Q: The target is the flagellar secretion chaperone FliS from a Geminicoccaceae bacterium: MYPTMQNQYRAAQAYQTAAETVTAAQAIVMLYDGAIRRVSEARRAIGEKRIEDRYHSISRAYAIVNGLQCHLDFDAGGEVARLLDRYYTYILHRLTEVNIQNDAGICDEILERLREMRSSWARIADDSDTRTAQDATAQMPAALTA

The starting minibinder is: MVDELRELYKEALKAAGGNKKDVNKIRDVFEGIAYLIELKESGSPRLKKYLKSFKKFLKKAFDGSKFSPYFRKAYKIFEKYEKE

The predicted pose of the binder on its target:
Amino acid sequence: MYPTMQNQYRAAQAYQTAAETVTAAQAIVMLYDGAIRRVSEARRAIGEKRIEDRYHSISRAYAIVNGLQCHLDFDAGGEVARLLDRYYTYILHRLTEVNIQNDAGICDEILERLREMRSSWARIADDSDTRTAQDATAQMPAALTA
Amino acid sequence: MVDELRELYKEALKAAGGNKKDVNKIRDVFEGIAYLIELKESGSPRLKKYLKSFKKFLKKAFDGSKFSPYFRKAYKIFEKYEKE
């Protein structure tokens, strides 16, 4: 088992995922997509000077990210859960700053960070499926066979 | 004005020391005041209704809160816009 696989396993454990971690990781990806959509809506609302729509979209994004933070299991997730907690605290703070400053640039920063983390969760979901298939077709890394 | 509200918000967050319930309360107050200012500046007909609801919320936020000095200062920033 590679160190990267163990880190991905610990990330999944941050949400007390059951033996079917693929389903749990996919649900987390869907939540990230929801948050990304709401921040994208807020960015558009800022550009179109739609203040109420910005406020509503940020409130929805905040609820999603707050829910992700509140469901962290620090016993199961350990240090990775603590890192995610700090990450969500930062995102929640920047979401508030969008409304205080009415600043699309802050939306762009949040979107970049959410998309990067979403990619990490998506890889965890894919690696869980691949790991099951890999038990039947295990391969050595190319660098080790050269 | 936005800079003044934002700096006060940052001061209040520092005083919260990472307590999540305190942070959420501070956020609700400061976002609400920023929104009031925006509704006033845009001439929105929603200002009156929102201000009424926000005052009820703010009474609860003042009740026993160690952050009341920050909340009072934030509301005074909005009052400058209300009179203009």

All structures and outcomes here come from prediction rather than measurement.

The first mutant changes the binder's K to T at position 25 and E to S at position 31. K25 has no steady target contact, while E31 touches target T96 and hydrogen-bonds to N99. Is the pair positive, negative or null for affinity?

A: Strongly positive, by prediction, and this becomes the parent sequence. T25 makes no steady contact, S31 keeps the N99 bond without touching T96, and binder Y9 gains a hydrogen bond to target H93. Serine may fit better, though neither mutation is tested alone.

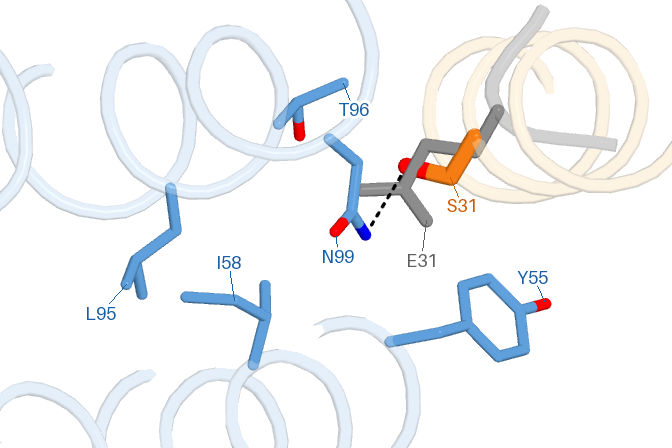
E to S at position 31 near target T96 and N99, with the old side chain gray, the new orange and target residues blue. Throughout, dashed lines are the polar contacts of just the one model drawn; the description keeps to bonds found in a majority of the models.

Q: How do Y to R at position 9, R to M at 27, F to Y at 30 and L to I at 39 alter the interaction? Y9 and R27 hydrogen-bond to target H93 and Y62, respectively; F30 and L39 graze target I100 and I51.

A: The predicted interaction is greatly diminished, with no reliable binding pose. Replacing two well-connected residues is a plausible cause.

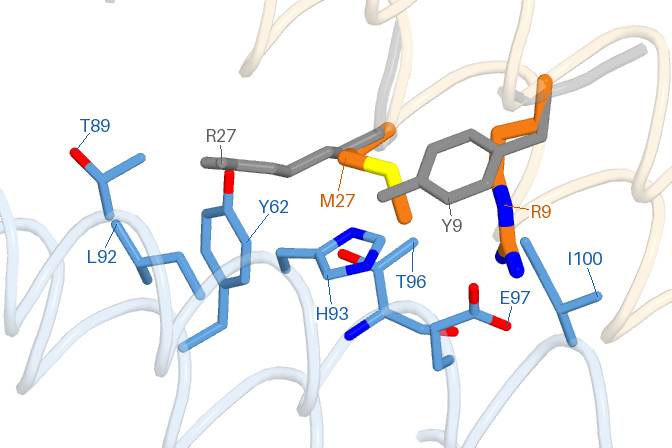
R to M at position 27 and Y to R at 9, overlaid on the parent pose near target Y62 and H93.

Q: Assume K to I at position 20 and E to M at 38, replacing the salt-bridge partners of target D85 and R54. Is binding predicted to drop?

A: Yes, sharply. The mutant cannot be placed confidently, perhaps because hydrophobic side chains leave both target charges unpaired.

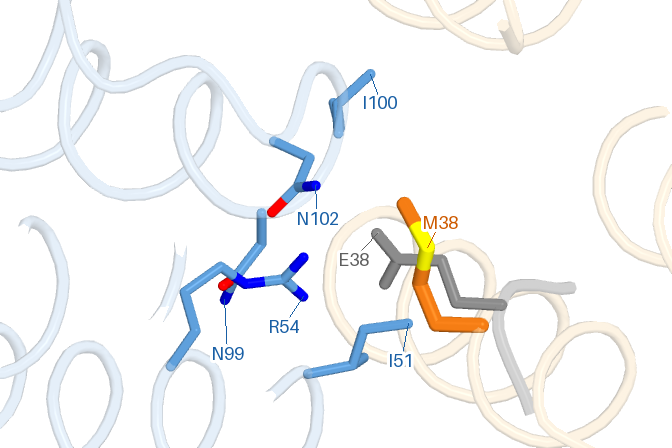
E to M at position 38 beside target I51 and R54.

Q: Is binding preserved with S to T at position 31 and E to W at 38? S31 hydrogen-bonds to target N99; E38 meets target I51 and R54.

A: No, predicted binding is greatly reduced, and no dependable pose emerges. Added bulk or the missing charge could be responsible.

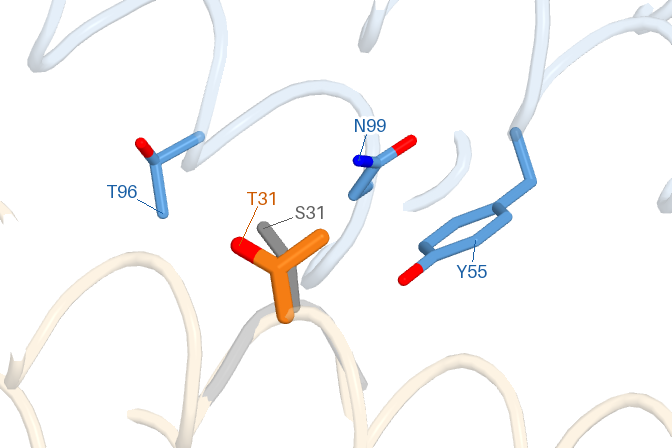
S to T at position 31, overlaid on the parent pose near target T96 and N99.

Q: How would you rate V to Q at position 2 with R to Y at 6? Both old residues touch target I100 and Q101, and R6 forms a salt bridge with target E97.

A: Null for predicted affinity, so the parent sequence stays. Q2 only grazes I100, while Y6 keeps the packing and hydrogen-bonds to E97, which may substitute for the salt bridge.

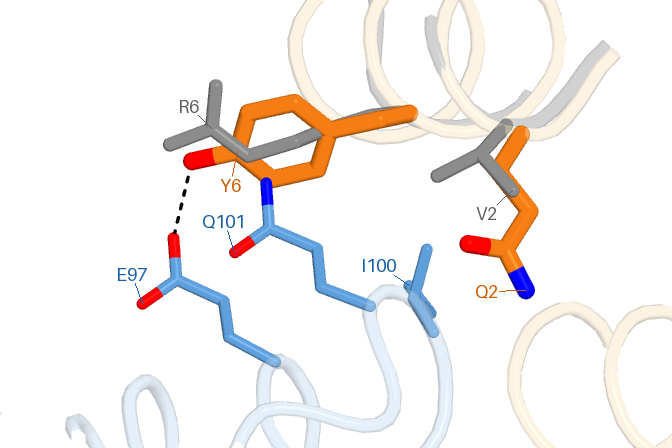
R to Y at position 6 and V to Q at 2 beside target E97, I100 and Q101.

Q: What do L to I at position 39 and Y to I at 50 do to the interaction? L39 brushes target I51, and Y50 hydrogen-bonds to target Y55.

A: They leave the modelled interaction about the same and are not kept. I39 rests against I51, I50 meets target E52, and binder F54 reaches Y55, possibly offsetting the lost bond.

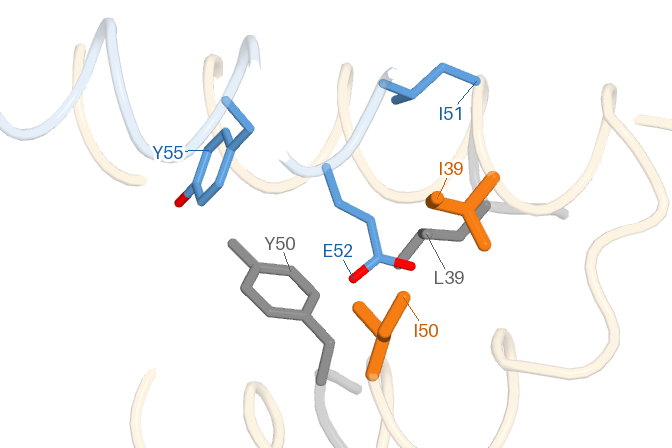
Y to I at position 50 and L to I at 39 near target I51, E52 and Y55.

Q: Take R to F at position 6 and E to Q at 38, where the old residues pair with target E97 and R54. Does predicted binding fall?

A: No, it's predicted to stay level, and the parent sequence stands. F6 retains the packing, while Q38 hydrogen-bonds to target R54 and the N99 backbone. Neither salt bridge seems essential when other contacts compensate.

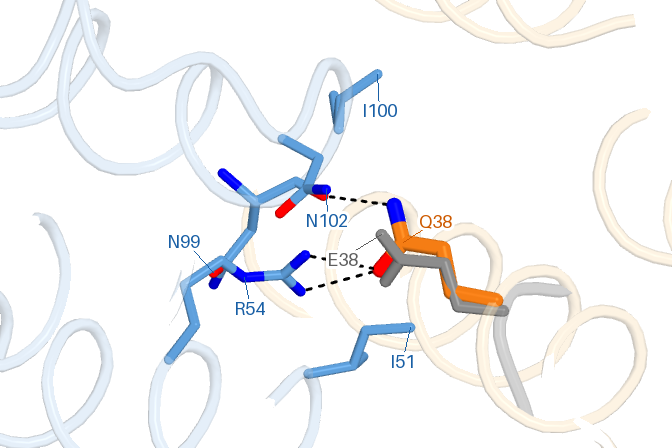
E to Q at position 38 near target I51, R54 and N99.

Q: Does binding hold up with N to L at position 24 and A to R at 34? N24 hydrogen-bonds to target Y62 and N66; A34 lies against target I100.

A: No, it's predicted to be much weaker. L24 touches Y62 but loses both bonds, while R34 bonds to the I100 backbone. That gain probably cannot repay the lost polar contacts.

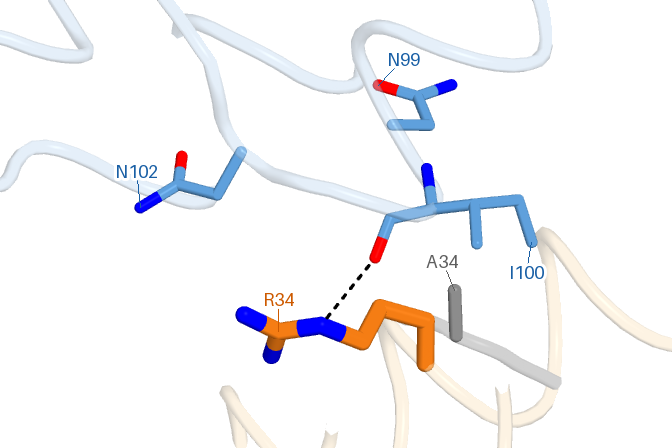
A to R at position 34 beside target I100.

Q: Is Y to R at position 9 with Y to Q at 50 positive, negative or null? These tyrosines pack against and hydrogen-bond to target H93 and Y55, respectively.

A: Strongly negative, the prediction says, with no trustworthy pose. Both mutants carrying R9 fare this way, suggesting that the ring matters, although neither isolates it.

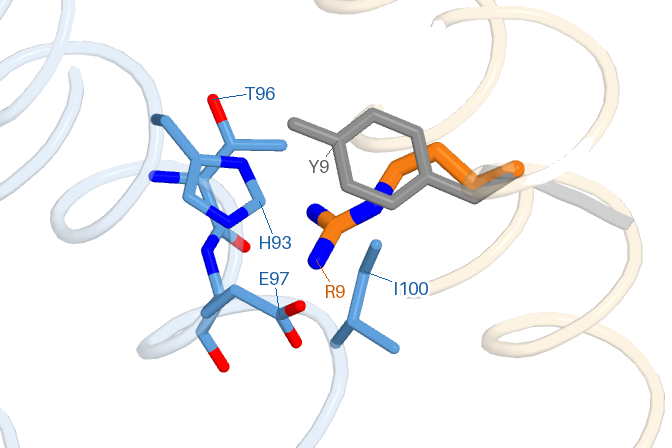
Y to R at position 9, overlaid on the parent pose near target H93, T96 and I100.

Q: How does the interaction respond to V to S at position 2, K to P at 20, S to E at 31 and Y to L at 35? On the target, V2 touches I100 and Q101, K20 pairs with D85, S31 bonds to N99, and Y35 covers I51, E52 and Y55.

A: It is greatly diminished in the model. S2 and P20 lack steady contacts, and L35 keeps only Y55. E31 touches target T96 again and binder Y9 loses target H93, hinting that a long residue at 31 disturbs that contact.

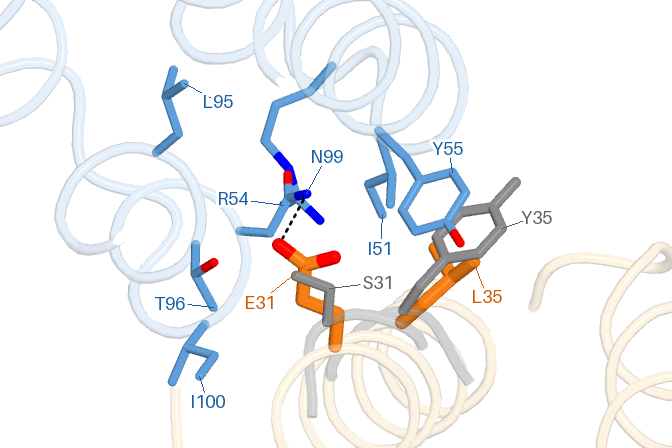
S to E at position 31 and Y to L at 35 near target Y55, T96 and N99.

Q: Suppose R to F at position 6, N to L at 24, S to Q at 31 and R to K at 46. Their current target partners include E97, Y62, N99 and E52, respectively. Is a drop expected?

A: Yes, a large one is predicted. F6 keeps its packing and K46 its salt bridge, but L24 makes no hydrogen bonds. Q31 touches target T96 and binder Y9 again loses target H93, making positions 24 and 31 the likelier causes.

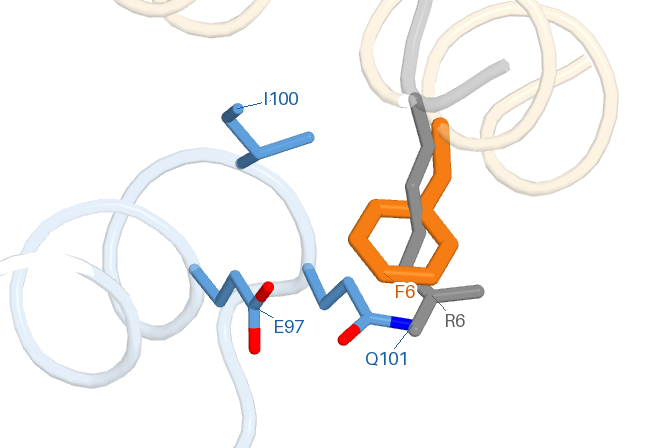
R to F at position 6 beside target E97, I100 and Q101.

Q: Is binding maintained with R to K at position 27 and R to Y at 46? R27 hydrogen-bonds to target Y62 and the T89 backbone; R46 forms a salt bridge with target E52.

A: No, predicted binding is reduced. K27 and Y46 still touch the target but lose those polar links, which packing alone apparently cannot replace.

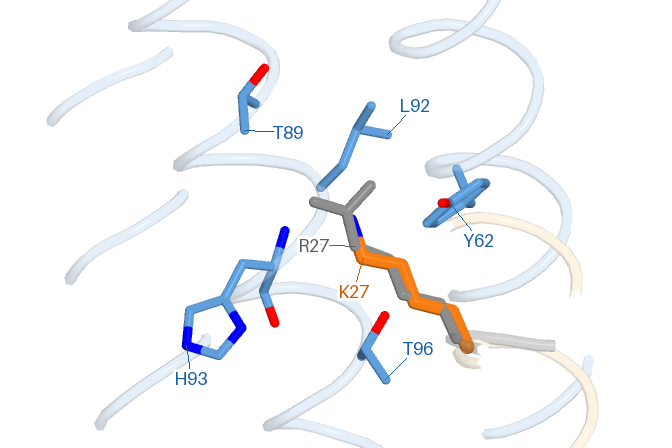
R to K at position 27 near target Y62, T89 and T96.

Q: How do you rate R to H at position 6 with E to D at 38? R6 pairs with target E97 but sits near the positively charged target R94; E38 pairs with target R54.

A: Positive for predicted affinity, and this becomes the parent sequence. H6 hydrogen-bonds to target E97 and Q101, while D38 keeps the salt bridge. The added bonds and reduced repulsion from R94 may help, as might the shorter acid.

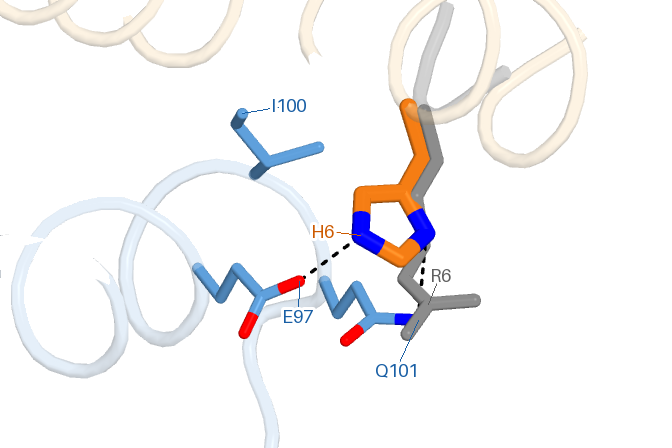
R to H at position 6 beside target E97, I100 and Q101.

Q: What is the effect of V to I at position 2, L to A at 5, V to L at 23 and G to I at 32? V2 and L5 graze target I100, G32 grazes target Y55, and V23 has no steady contact.

A: The predicted interaction is enhanced, and all four enter the parent sequence. I2 packs against I100, A5 loses contact, and L23 and I32 only brush target T89 and Y55. Binder L13 and F54 gain target H93 and Y55, while binder Y50 leaves Y55 for target E52. Better overall packing may explain the gain.

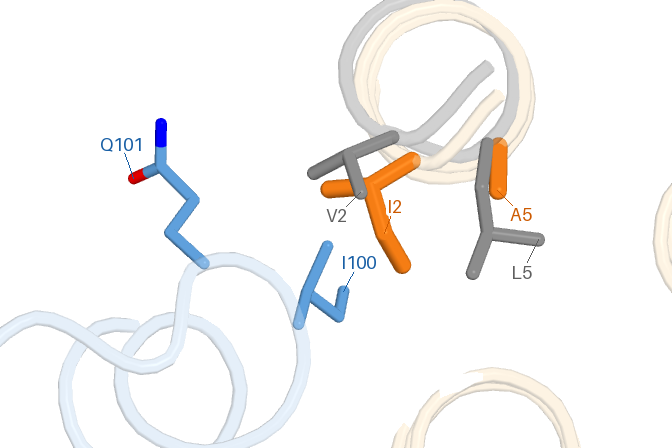
V to I at position 2 and L to A at 5 near target I100 and Q101.

Q: Assume L to H at position 23 and S to N at 44, where the old residues lightly touch target T89 and E52. Is binding predicted to drop?

A: Yes, steeply. N44 gains a hydrogen bond to E52, but H23 has no steady contact, and binder I2, H6 and L13 each lose an interaction. The local contacts don't readily explain so large a fall.

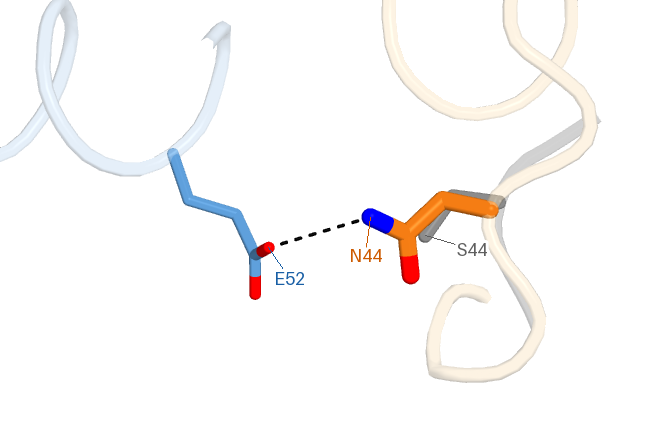
S to N at position 44 beside target E52.

Q: Is binding preserved with Y to W at position 35 and D to I at 38? Y35 covers target I51, E52 and Y55; D38 pairs with target R54.

A: No, it's predicted to be greatly reduced, leaving the pose uncertain. Every mutant with a hydrophobic residue at 38 behaves this way, suggesting that R54 needs a polar partner, though each carries another mutation.

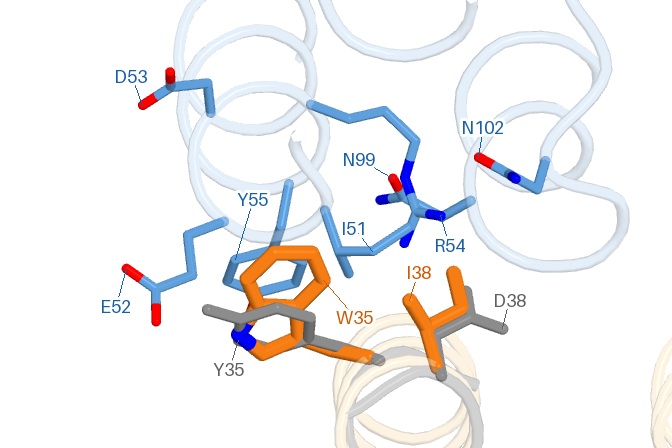
Y to W at position 35 and D to I at 38, overlaid on the parent pose near target I51, R54 and Y55.

Q: Which design is best overall?

A: The current parent sequence, predicted to be far better than the start. It carries I2, A5, H6, L23, T25, S31, I32 and D38: MIDEAHELYKEALKAAGGNKKDLNTIRDVFSIIAYLIDLKESGSPRLKKYLKSFKKFLKKAFDGSKFSPYFRKAYKIFEKYEKE

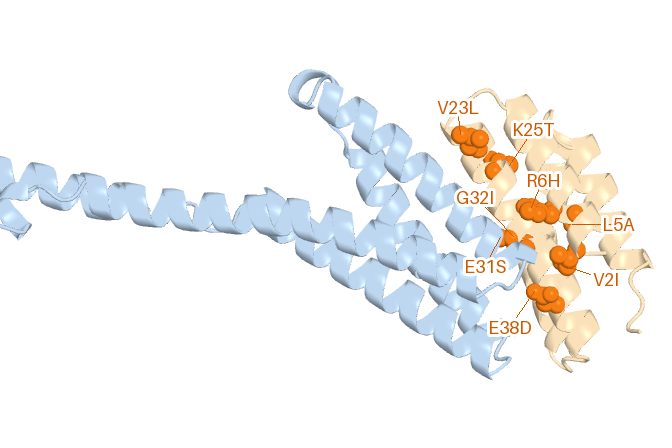
The final complex, with the target pale blue, the binder pale orange and side chains that differ from the start as orange spheres.

Q: What does this target want from a binder?

A: On the binder's first helix, the predictions favor hydrophobic I2 and L13 and aromatic Y9 along the target surface spanning H93 to I100. Position 6 accepts several rings, with histidine bonding to target E97 and Q101.

On the second helix, they favor N24 and R27 hydrogen-bonding to target Y62, a small serine at 31 facing target N99, compact A34 against target I100, and Y35 across target I51 and Y55. Binder K20, D38 and third-helix R46 complement the charges of target D85, R54 and E52.

They disfavor larger residues at 31, hydrophobic ones at 20, 24 or 38, and replacing Y9, R27 or Y35. Because the mutations come in groups, each preference remains an inference.